# Nanobody variants against a YlxR domain-containing protein

The target was a YlxR domain-containing protein from Microbacteriaceae.

Target sequence: MEPVRTCVGCRSRAPRSSLLRVVAQDSELVVDPSATRPGRGAWLHPVEECLELALKRRAFGRALRVEGTLDTATIRSQFIRTG

Starting nanobody, numbered sequentially along the chain: QVQLVESGGGLVQAGGSLRLSCAASGSTSSIKTMGWYRQAPGKQRELVAAIIGGRVHVYGDFVKGRFTISRGNAKNTVYLQMNSLSVEDTAVYYCAADRNLNVLSDPDYWGQGTQVTVSS

The predicted pose of the binder on its target:
């Protein structure tokens, strides 16, 4: 049976294999594409709508158990084509 | 700077199976997502399946467990195993690749497409 996780953006349950893992590194949100980085992770559908919902709701800080401001520049560049 | 070459399309009877292959060449290190889209005549293209970041598997709702996307050992090849095919699956299937993790954005690279025709 495949593990199920909750997307921090849309709050829907989905198979772990369908979700991106997001971690905090030096107060910066980063996608962990291989899901191999140590530490606590949050799970996210690989769609911009779910990223924006999670950012608006400050869901990453709660899910990752971190306080303070998280830098979003890196995770945004991983999702959105620049130019 | 990336070329995608599909193979494996063809004619198959309903209930049958088909395996599509896509090989990427060129500047492939920048690719974050590879996958398959399809387009039937008169319809918009739609996502069939994608592998994002080498791990995350996404499927269109119509797939309903019938198709499986996988990577080849060489990392530059993706496969689409299509089982339990029905007439509604008839379409041109396109391999696509993207430098972003967001599978819903327009892919940066497209293959030429391979016809899949399912007869009853």

All structures and outcomes here were computed, not measured.

## CDR2 and CDR3 contacts

The first mutant introduced H57->P in CDR2 and D106->L in CDR3, and the result was a large decline in predicted binding. H57 had made a backbone-to-backbone hydrogen bond with target S17, and D106 a backbone hydrogen bond to target R81. The mutant could not be placed reliably. Proline lacks an amide hydrogen and may have disrupted the S17 pairing, but neither substitution was tested alone.

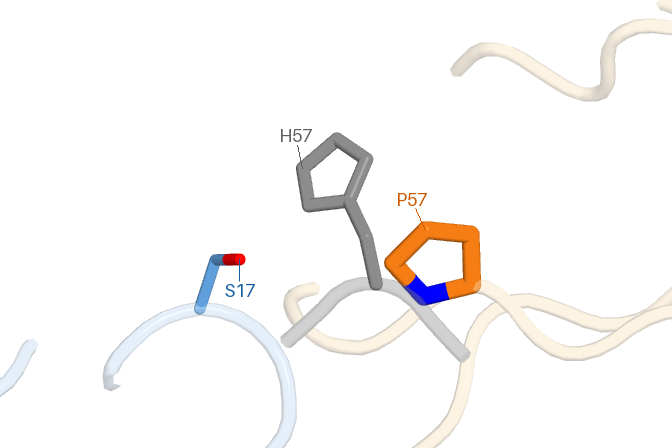
H57->P beside target S17, with the old side chain gray, the new one orange and the target blue. Throughout, dashed lines are the polar contacts of just the one model drawn; the discussion ignores those that don't recur across predictions.

With N102->V in CDR3, the current lead was roughly matched as a predicted binder, and so was retained. Asparagine had rested against target V47 and F79. Valine kept only F79, and binder L101 lost its packing against target Q78, apparently at little cost.

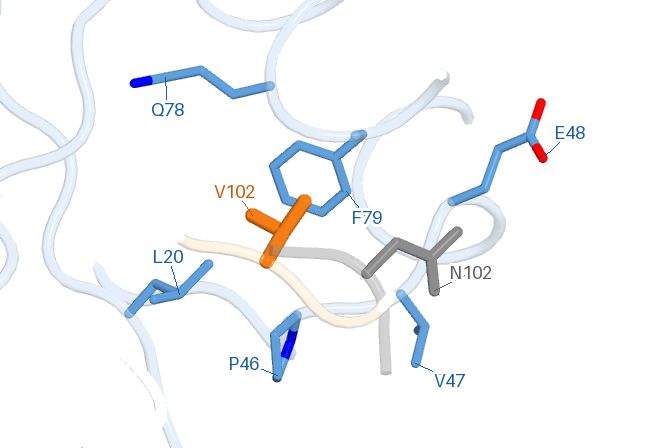
N102->V near target V47, E48, Q78 and F79.

Next came N102->D, which hurt predicted binding. Where asparagine had met target V47 and F79, aspartate gave no dependable model. The two are similar in size, so the new negative charge near target E48 was a plausible cause.

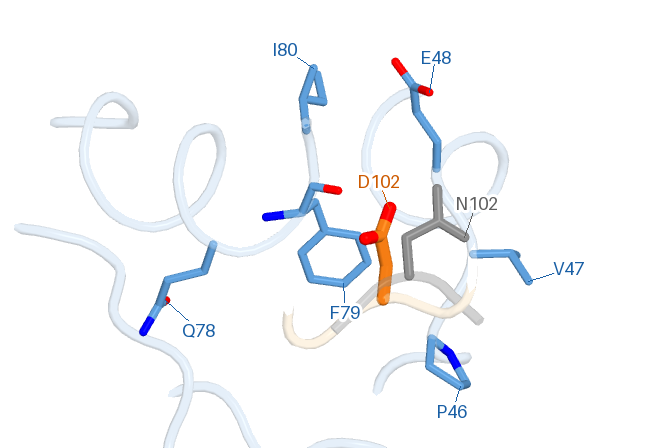
N102->D laid onto the earlier pose, with target V47, E48 and F79.

With R55->N in CDR2, the modelled complex seemed more loosely bound. Despite the like charge of target R16 nearby, arginine had hydrogen-bonded to the target backbone at L19 and P33 and lain against S34 and A35. The mutant's placement was uncertain; asparagine was probably too short to span these residues.

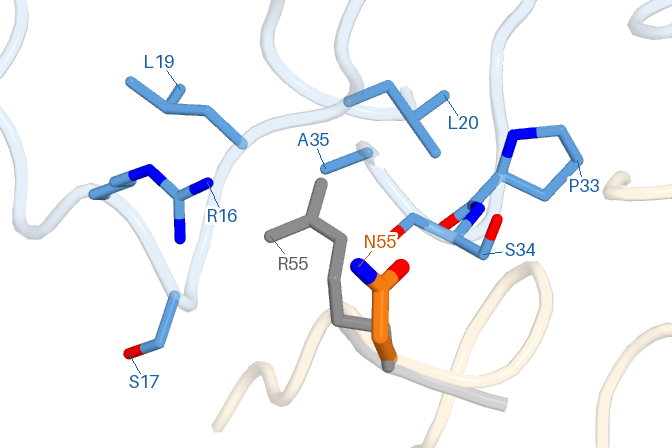
R55->N laid onto the earlier pose, with target R16, L19, P33, S34 and A35.

## CDR3 beside target V47 and F79

Introducing L104->G brought a large improvement in predicted binding, and this mutant became the current lead. Leucine had leaned on target V47, whereas glycine only grazed target P46. The gains lay elsewhere: binder N100 added contact with target I80 and a hydrogen bond to the R81 backbone, while binder N102 bonded to the backbone of target F79. Less bulk or more flexibility may have let CDR3 settle closer.

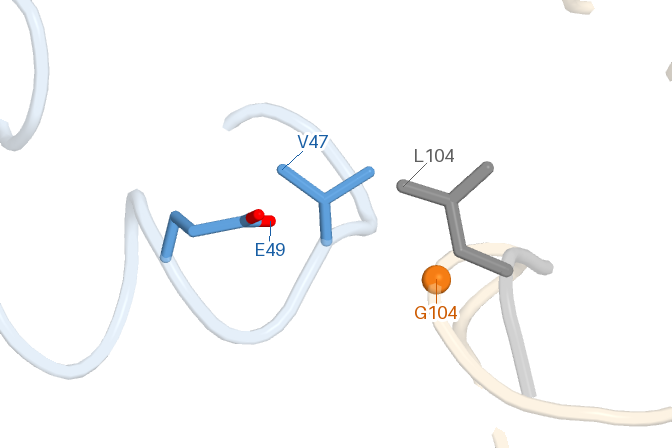
L104->G with target V47 and E49.

Once N100->K went in, the current lead was outperformed in predicted binding, and lysine was carried forward. It kept the contacts with target F79, I80 and R81 but gave up the hydrogen bond to the R81 backbone. Binder D108 regained a salt bridge to target R81 that had been present at the start. That pairing, and lysine's long aliphatic stem beside nonpolar residues, may have outweighed the loss.

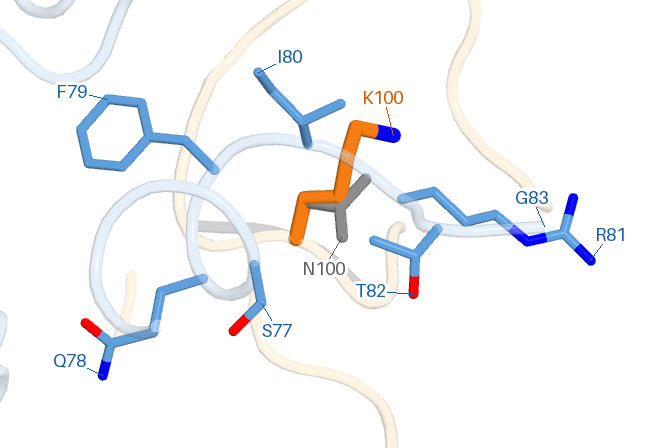
N100->K with target F79, I80 and R81.

## Both loops, around target S17, P33 and R81

Turning to CDR2, V56->F badly hurt predicted binding. Valine had nestled against target S18, L19 and L20, and no convincing arrangement emerged with phenylalanine. The aromatic ring was probably too large for the space.

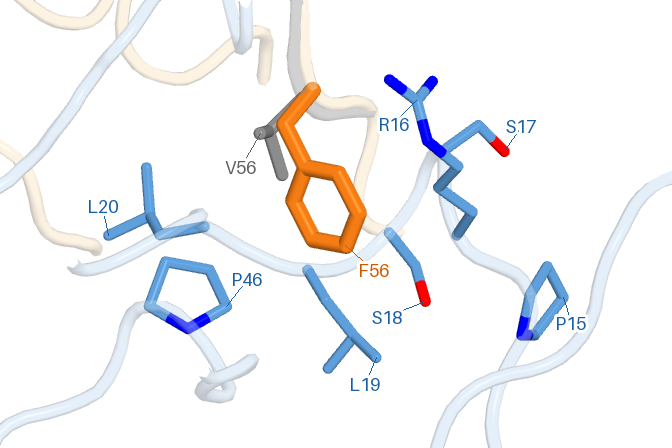
V56->F laid onto the earlier pose, with target S18, L19 and L20.

With R55->V, the complex was predicted to be looser. In the current lead, arginine hydrogen-bonded to the target backbone at R16, L19 and P33 and contacted S34 and A35. Valine merely brushed target S17, P33 and S34. Like the asparagine result, this suggested a need for a long hydrogen-bond donor.

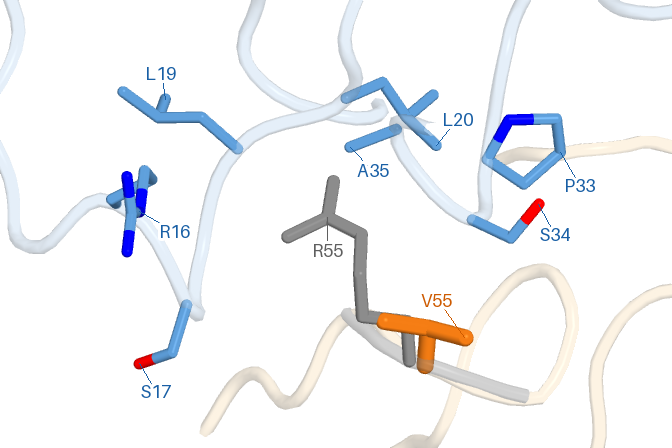
R55->V with target R16, S17, L19, P33 and S34.

Putting K100->D into CDR3 produced a steep decline in predicted binding. Lysine had lain along target F79, I80 and R81, while the mutant had no trustworthy placement. A short carboxylate may have been costly to desolvate beside those nonpolar side chains, even with an arginine nearby.

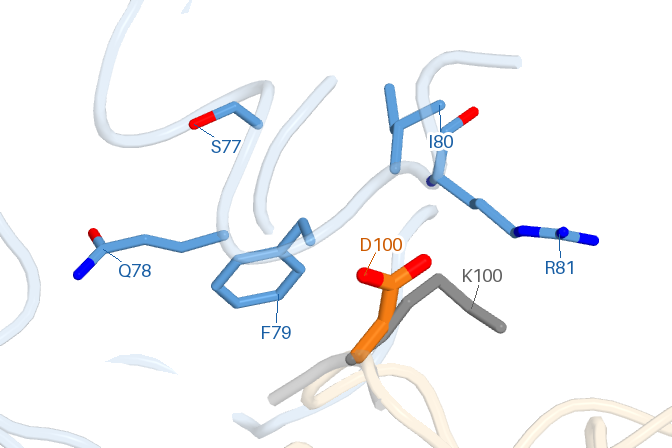
K100->D laid onto the earlier pose, with target F79, I80 and R81.

When G53->R was made in CDR2, the current lead remained by far the better predicted binder. Glycine had scarcely reached target P33. Arginine made fuller contact there, but binder R55 lost its hydrogen bond to the backbone of target R16. A second bulky cation may have disturbed R55.

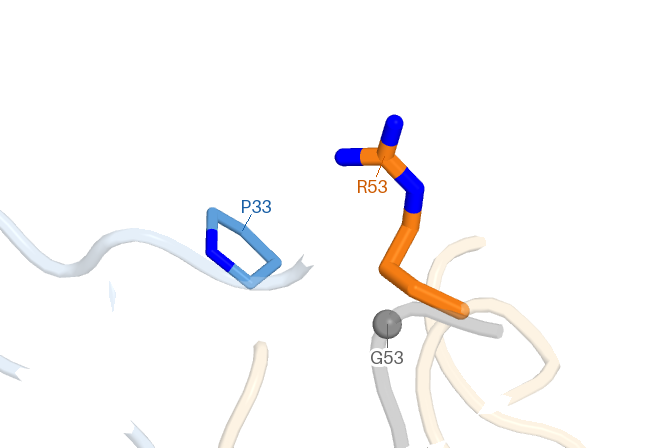
G53->R beside target P33.

As for H57->T, it left predicted binding essentially unchanged and was not kept. Threonine preserved the hydrogen bond with target S17, which ran between backbones and so did not require the histidine ring.

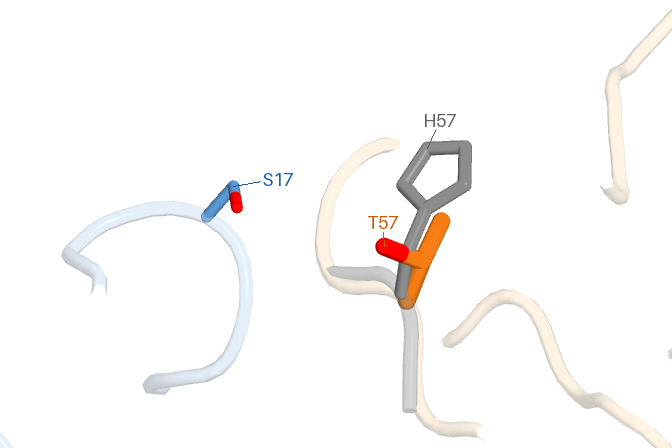
H57->T beside target S17.

With R99->D in CDR3, the modelled complex seemed about as tightly bound, and the current lead stood. Arginine had made no steady contact, while aspartate formed a salt bridge with target R81. Such pairs can cost as much in lost hydration as they return, which may have applied here.

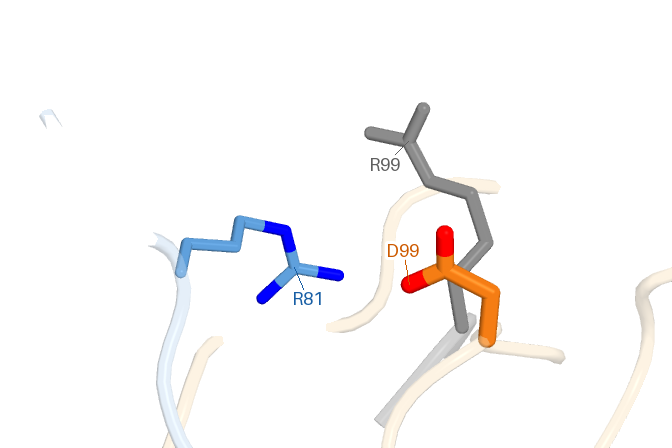
R99->D beside target R81.

Introducing H57->N in CDR2 gave a decline in predicted binding. The backbone bond with target S17 survived, as it had with threonine, and binder K100 even added a hydrogen bond to the backbone of target I80. The contacts did not explain this result.

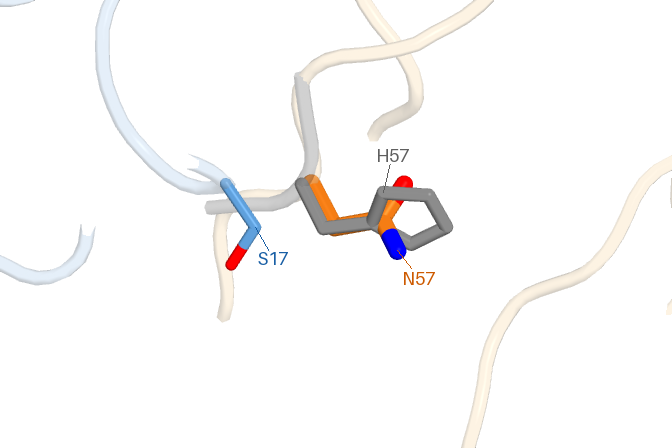
H57->N beside target S17.

## CDR3 between target E48 and I80

With K100->P in place, the current lead stayed much the better predicted binder. Lysine's contacts with target F79, I80 and R81 gave way to an unresolved binding position. Proline removed the long side chain and constrained the backbone, either of which could have spoiled the fit.

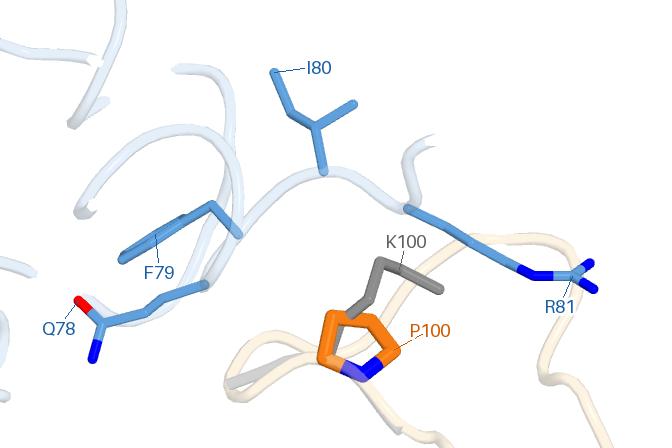
K100->P laid onto the earlier pose, with target F79, I80 and R81.

Then came R99->H together with N102->R, which helped predicted binding; both were carried forward. Position 99 had no lasting target contact before or after. R102 kept asparagine's packing and backbone hydrogen bond at target F79, and added contact and a salt bridge with target E48. Binder V58 also gained contact with target S18. Charge pairing with E48 would fit the earlier setback with aspartate at 102, though neither substitution was isolated.

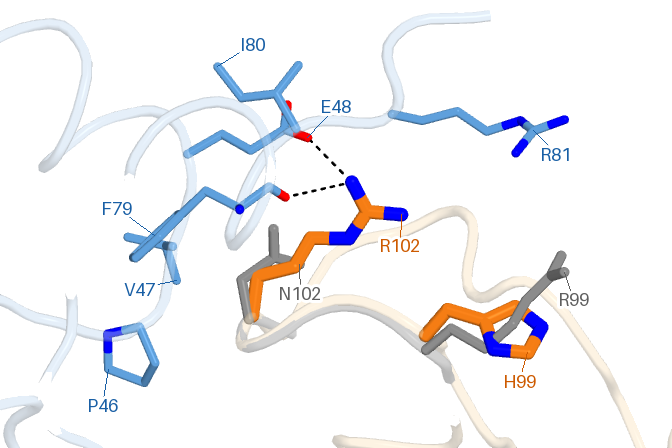
N102->R and R99->H with target E48, F79 and R81.

With K100->S and R102->N, the modelled complex seemed far more loosely bound, and both were dropped. K100 had hydrogen-bonded to the backbone of target S77 and lain along Q78, F79 and I80, while R102 had held target E48 and F79. The mutant shifted on the target: S100 met target S17, N102 bonded to the target backbone at R16 and L19, and binder V58 left target S18 and P46. Losing both long cations may have unmoored CDR3, but their separate roles could not be assigned.

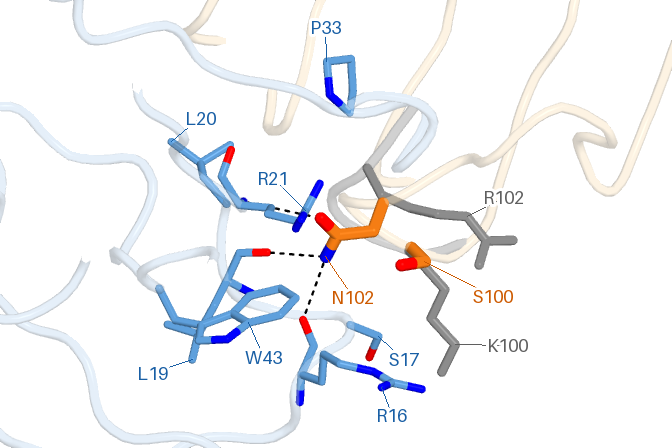
R102->N and K100->S, with the old binder laid onto the new pose beside target R16, S17 and L19.

## The whole interface

The best design carried R99->H, N100->K, N102->R and L104->G. It was predicted to bind far better than the start, with a confidently modelled interface.

Final sequence: QVQLVESGGGLVQAGGSLRLSCAASGSTSSIKTMGWYRQAPGKQRELVAAIIGGRVHVYGDFVKGRFTISRGNAKNTVYLQMNSLSVEDTAVYYCAADHKLRVGSDPDYWGQGTQVTVSS

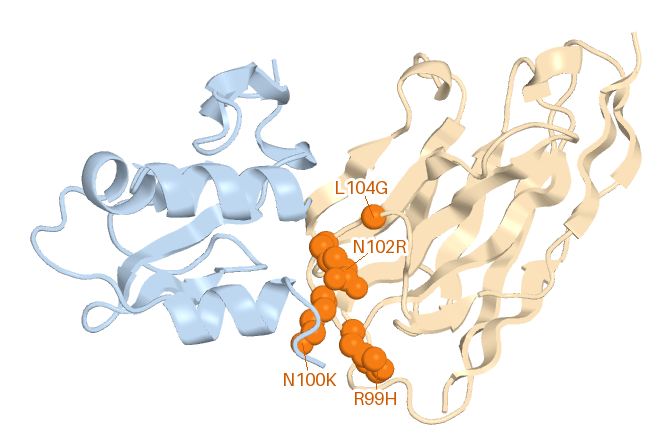
The final complex, with the target pale blue, the binder pale orange and side chains that differ from the start as orange spheres.

In CDR2, the predictions favored arginine at 55, reaching the target backbone at R16, L19 and P33, and compact valine at 56 against target S18, L19 and L20. Histidine or threonine served at 57, whose backbone paired with target S17. Nonpolar I52 and V58 of the binder covered target P46, though neither was varied.

In CDR3, they favored long, positive side chains: lysine at 100 along target S77 to I80, and probably arginine at 102 beside target E48 and F79. Glycine was strongly preferred to leucine at 104. Binder L101 and V103, also unvaried, supplied backbone hydrogen bonds to target Q78 and P46, respectively.

The predictions argued against added bulk at binder positions 53 and 56, short side chains at 55, aspartate at 100 or 102, proline at 100, and asparagine or possibly proline at 57.